Recognizing an acyl carrier protein with a minibinder

A surface that mixes carboxylates with exposed hydrocarbon poses a double problem: a partner must cover the nonpolar groups without stranding the charged ones away from water. The site considered here, on an acyl carrier protein from Planctomycetota, is such a surface. All structures and outcomes described here are computed, and none comes from an experiment.

The target sequence is: MVNLLAAKQEILEWVAGALKVSPEEVDLNKPLPELGLDSLDAVHLLATIESTIRMELPETVVQRVTSLNDIFEMMAQRLAAA

The starting binder, 92 residues long, is: PPPVPPKFLRDLARVFDRQQRRLFPGNPLEFEIRALPSADPNIVRLQVTFIMRGRREQTVESRIPQEEFDELTPQQASLRLRFLVLRALNRQ

The binder engages mainly through its third helix, where L79, F83 and L86 meet nonpolar target side chains and R80 and R87 pair with glutamates. R22 and L23, on its first helix, lie against the target's L40. Each candidate is made from the baseline, the best design so far, and compared with it.

V85T, in the binder's third helix, is predicted to be deleterious. V85 has no lasting contact with the target, yet with threonine the binder cannot be placed reliably. Contacts do not explain this; the added hydroxyl may disturb the binder's own packing.

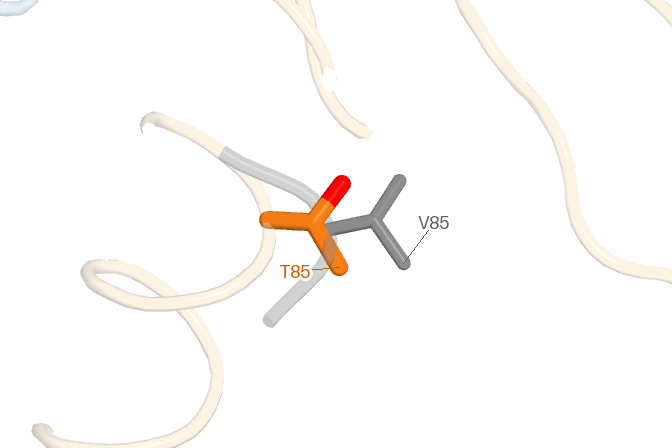
V85T laid onto the baseline pose, with the old side chain gray and the new one orange; target residues, blue in these close-ups, are too distant to appear. Only one of the repeated predictions is pictured each time, with dashes for its possible hydrogen bonds; a bond that most other predictions lack is treated as absent in the text.

With E68L, in the second helix, the modelled interface deteriorates. The glutamate only grazes the target's T60 and Q63, and the leucine variant has no dependable binding geometry. Such marginal contacts offer little explanation.

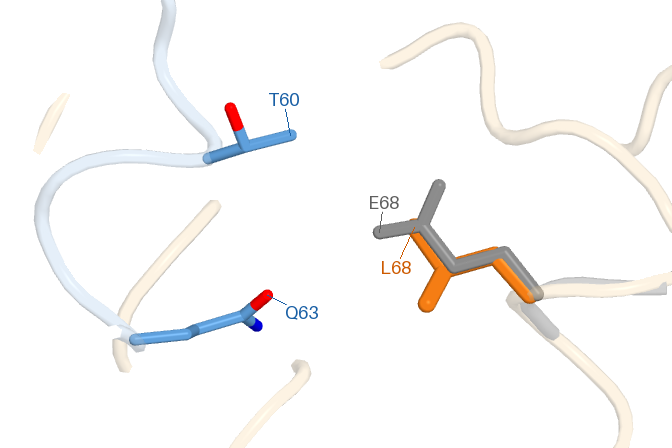
E68L laid onto the baseline pose, near target T60 and Q63.

L84E, in the third helix, is predicted to be deleterious. The leucine rests against the target's E59, and the variant's placement is uncertain. Setting one carboxylate beside another probably introduces repulsion.

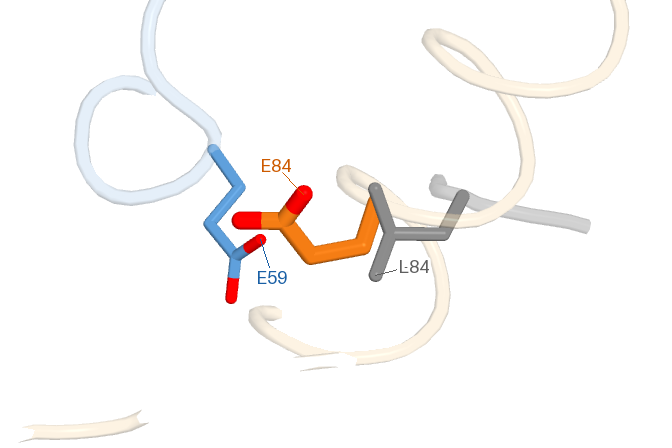
L84E laid onto the baseline pose, beside target E59.

For L79I, on the same helix, the prediction is deleterious. L79 contacts the target's V62, whereas the isoleucine variant finds no well-defined pose. The two residues are isomers, so shape is the likely issue: isoleucine branches next to the backbone and suits a helix less well.

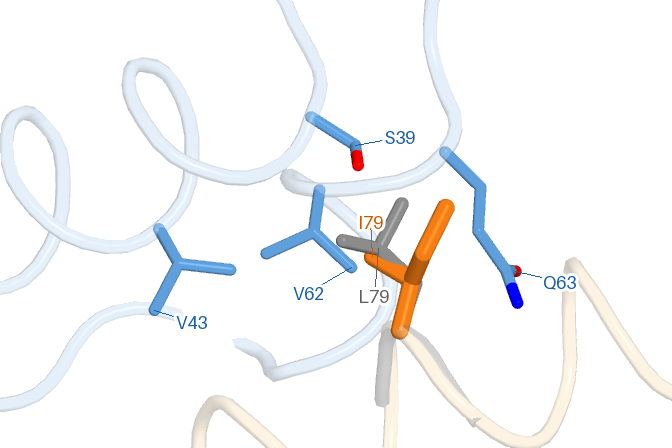
L79I laid onto the baseline pose, with target S39, V43, V62 and Q63.

Q19G, in the first helix, is predicted to be strongly beneficial and becomes the baseline. The glutamine brushes the target's S39, and the glycine brushes L40. The larger changes lie elsewhere: binder R22 gains a salt bridge to D41, L79 reaches V43 and R82 reaches L40, although L23 leaves H44. Removing the glutamine may let both helices settle around the target's L40 and V43.

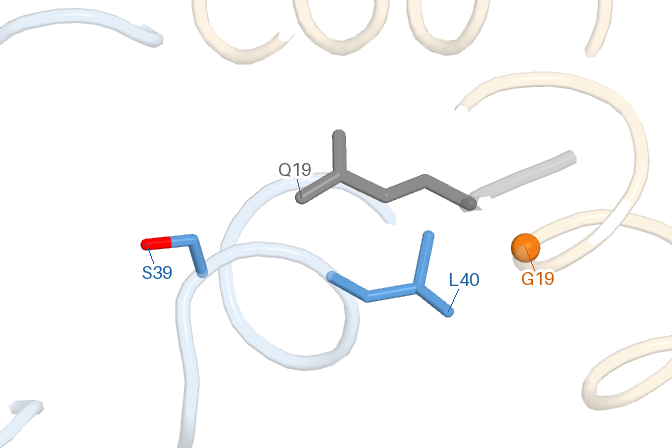
Q19G, with target S39 and L40.

With Q76E, in the third helix, the modelled interface deteriorates sharply. The backbone hydrogen bond to the target's Q63 survives, and the glutamate also leans on that residue. Binder L23 gains V43 and H44, but R22 loses its bridge to D41 and R82 leaves L40 and V43. Extra negative charge facing an acidic target may shift the binder, though the local contacts show no direct conflict.

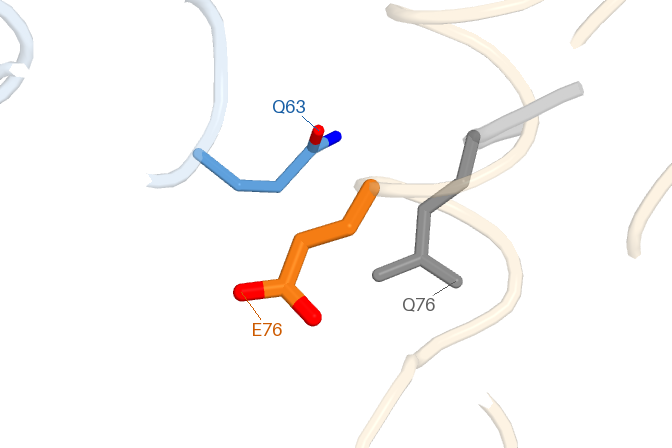
Q76E, with target Q63.

G19Y and F83I together are predicted to be strongly deleterious. Binder G19 has only a glancing contact with L40, but F83 nestles among the target's V43, L46, A47, E50, L57, E59, V61 and V62. The double mutant cannot be positioned with confidence. Isoleucine plausibly fails to fill the ring's space, but tyrosine could also crowd the interface, and the effects cannot be separated.

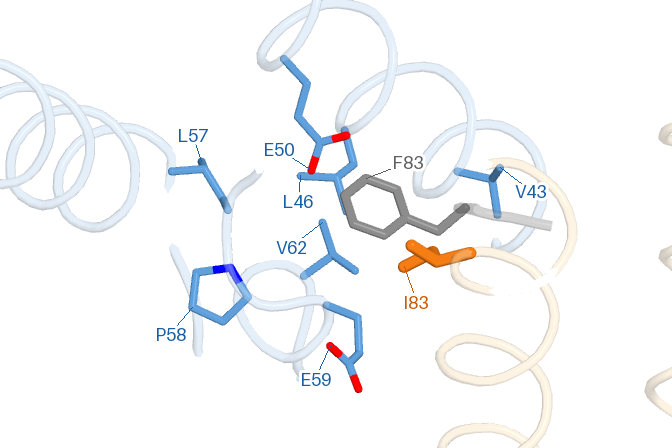
F83I, with target V43, L46, E50, L57, P58, E59 and V62.

With R82M, in the third helix, the modelled interface improves, and the mutation is carried forward. Both side chains lie on the target's L40 and V43, while binder L23 regains H44 and L79 adds L40. Methionine probably suits this nonpolar patch because it offers a flexible chain without a charge that needs solvating.

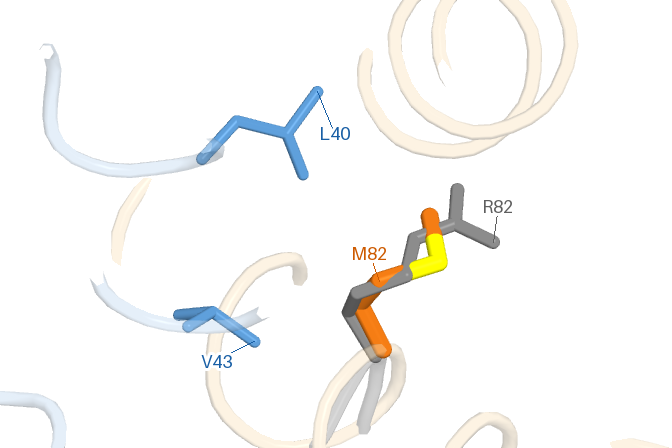
R82M, with target L40 and V43.

L79M combined with R91N is predicted to be neutral, and the baseline stands. Methionine keeps the leucine's contacts with the target's S39, L40 and V43. In the binder's terminal loop, asparagine gives up the salt bridge to E56, and elsewhere R80 loses its hydrogen bond to Q63. Both mutations appear tolerable, although a gain from one could mask a loss from the other.

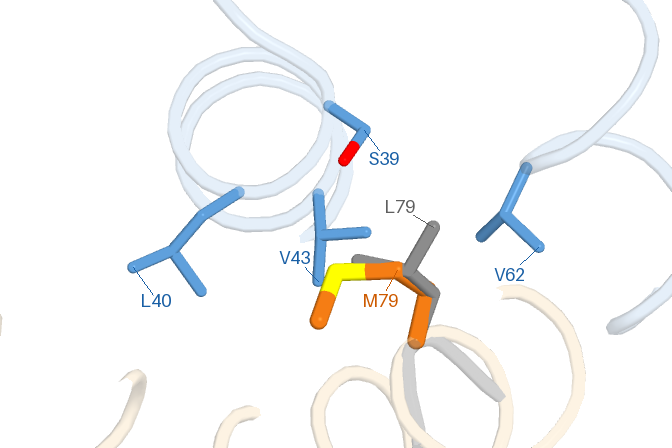
L79M, with target S39, L40, V43 and V62.

M82K is predicted to be strongly deleterious. Lysine still touches the target's L40 but loses V43, and binder F83 separates from V61. Like the comparison with arginine, this suggests that the patch prefers an uncharged partner, however acidic the surrounding surface.

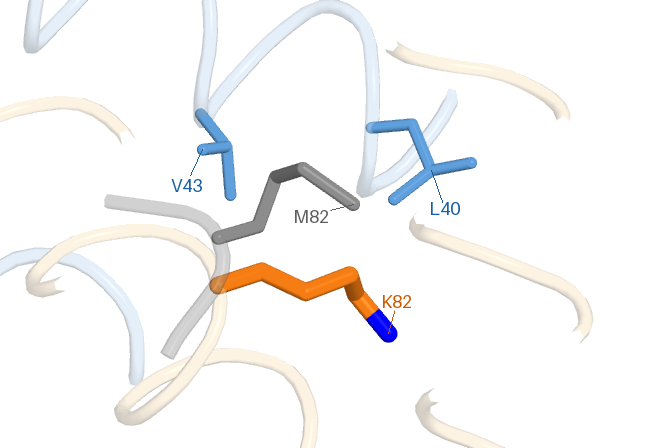
M82K, with target L40 and V43.

Under L84D, the modelled interface deteriorates. Where leucine rested against the target's E59, aspartate brings a like charge close to it, and E59 loses its salt bridge to binder R80 and its hydrogen bond to S62. Repulsion would account for the results with both acidic replacements.

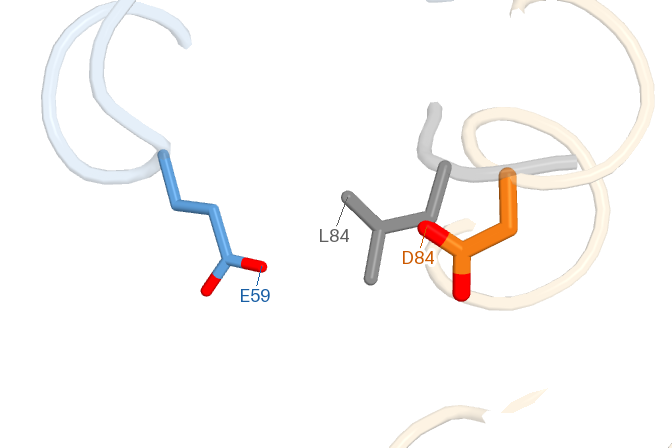
L84D, with target E59.

R87E, in the third helix, is predicted to be strongly deleterious. The arginine bridges the target's E50 and E56 and donates a hydrogen bond to the backbone of L57. Glutamate can do neither and would face like charges; no reliable pose emerges.

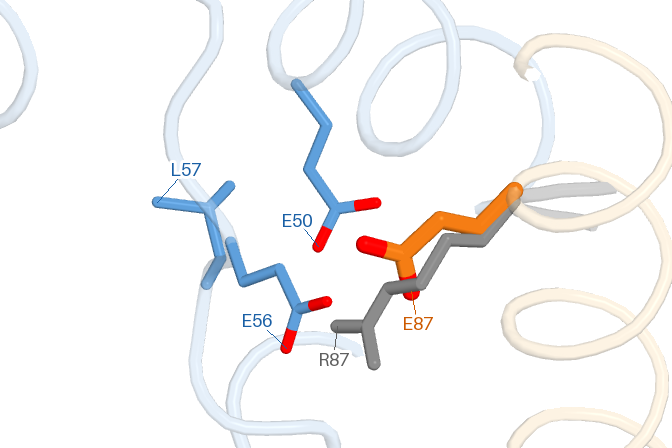
R87E laid onto the baseline pose, with target E50, E56 and L57.

With R87Q, the modelled interface deteriorates severely, and the binder's placement is again uncertain. Glutamine can donate hydrogen bonds, but it is shorter and cannot form the salt bridges to the target's E50 and E56. Avoiding repulsion thus seems insufficient: the position appears to need arginine's charge and reach.

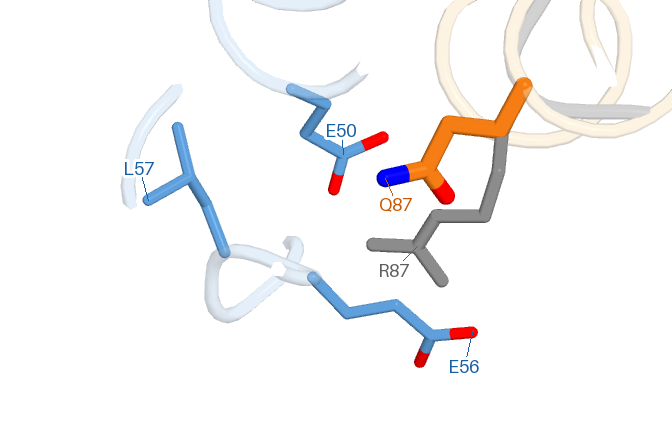
R87Q laid onto the baseline pose, with target E50, E56 and L57.

For G19R, the prediction is neutral, so glycine stays. Arginine lies against the target's L40, which glycine only skims, while binder L79 loses its contact there. One contact seems to substitute for another. Since a long side chain fits, small size alone cannot explain glycine's advantage over glutamine.

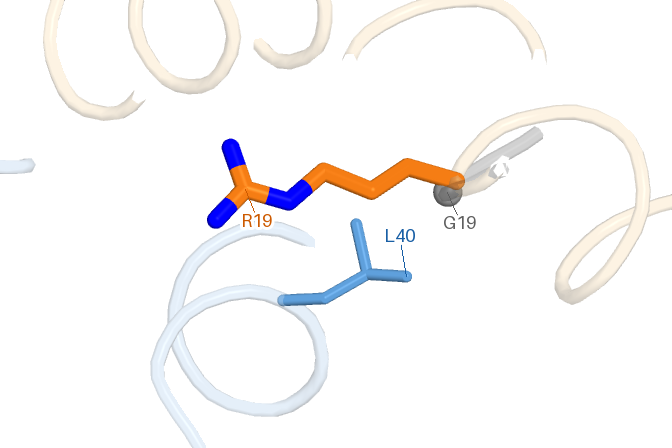
G19R, with target L40.

R22P, in the first helix, is predicted to be deleterious. Arginine pairs with the target's D38 and D41 and covers L40, whereas proline makes no persistent contact. Binder Q76 gains a backbone hydrogen bond to Q63, but L79 leaves L40 and R80 rests less closely on E59. The lost salt bridges and proline's tendency to distort helices may both contribute.

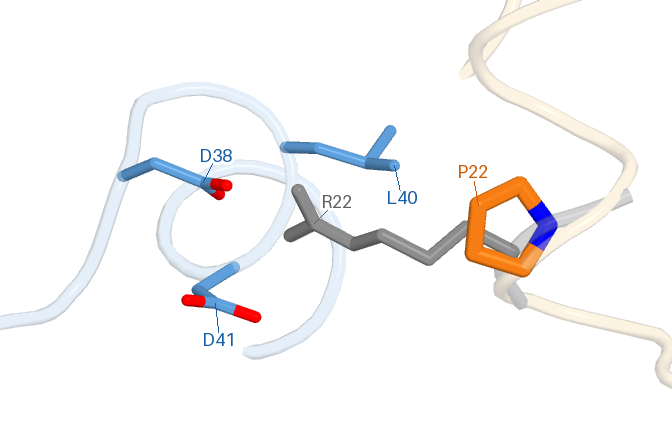
R22P, with target D38, L40 and D41.

With L86N and R91N together, the modelled interface deteriorates greatly. In the third helix, L86 covers the target's V43, H44 and A47, but asparagine retains only V43; N91 merely brushes E56, the arginine's former partner. Binder Q76 and R80 gain contact with Q63, while R22 loses D41 and L79 loses L40 and V43. Because R91N also appears in a neutral pair, suspicion falls on the polar residue at 86, although it is not tested alone.

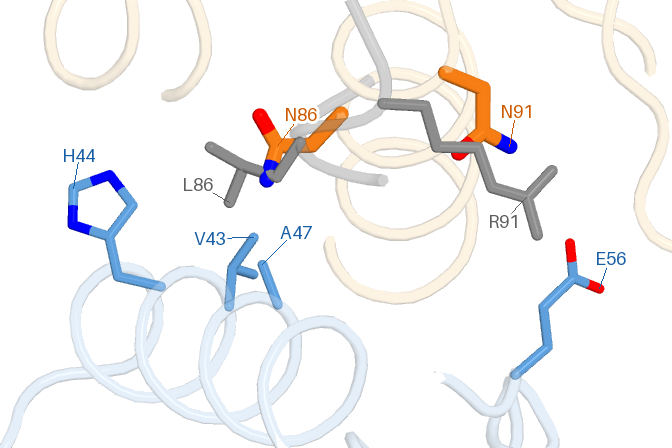
L86N and R91N, with target V43, H44, A47 and E56.

A13R with V15I, both in the first helix, is predicted to be beneficial, and the pair is kept. Neither position holds a steady target contact before or after, and the only interface change is looser packing of binder R80 against E59. Contacts therefore do not explain the gain. Better internal packing or added positive charge might, but neither mutation can be credited individually.

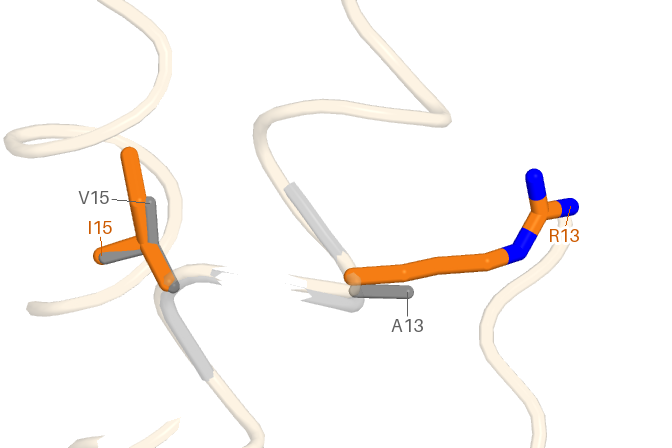
A13R and V15I, with no target residue near enough to be drawn.

The best design carries A13R, V15I, Q19G and R82M. Its modelled interface is confidently placed and greatly improved over the start.

Its sequence is: PPPVPPKFLRDLRRIFDRGQRRLFPGNPLEFEIRALPSADPNIVRLQVTFIMRGRREQTVESRIPQEEFDELTPQQASLRLMFLVLRALNRQ

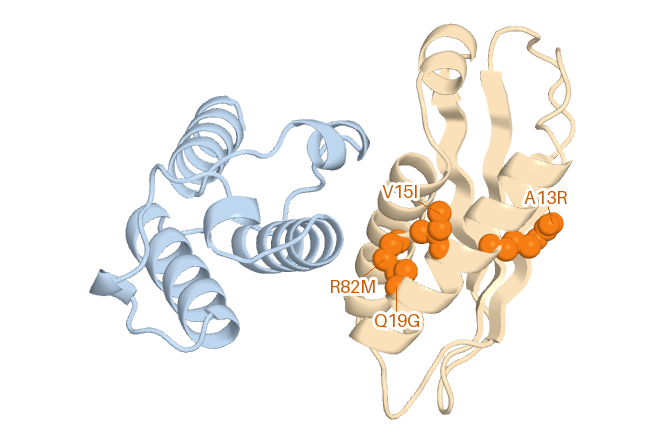
The final complex, with the target pale blue, the binder pale orange and the mutated side chains as orange spheres.

The predictions favor a nonpolar center bordered by arginines. On the binder, the center comprises leucine or possibly methionine at 79, methionine at 82, and probably phenylalanine at 83 and leucine at 86, together covering the target's L40, V43, L46, A47 and V62, with L23 alongside. At the border, R87 is needed opposite E50 and E56, R22 is favored opposite D38 and D41, and R80 pairs with E59; R91 appears more dispensable. Glycine or arginine serves at 19, and R13 with I15 is favored as a pair.

The predictions disfavor acidic residues at binder positions 76, 84 and 87, glutamine at 87, positive charge at 82, isoleucine at 79 and proline at 22. V85T and E68L are also disfavored, despite little or no target contact at those positions. Positive charge appears most useful where it meets a target carboxylate, while the nonpolar patch is best covered by uncharged side chains of matching shape.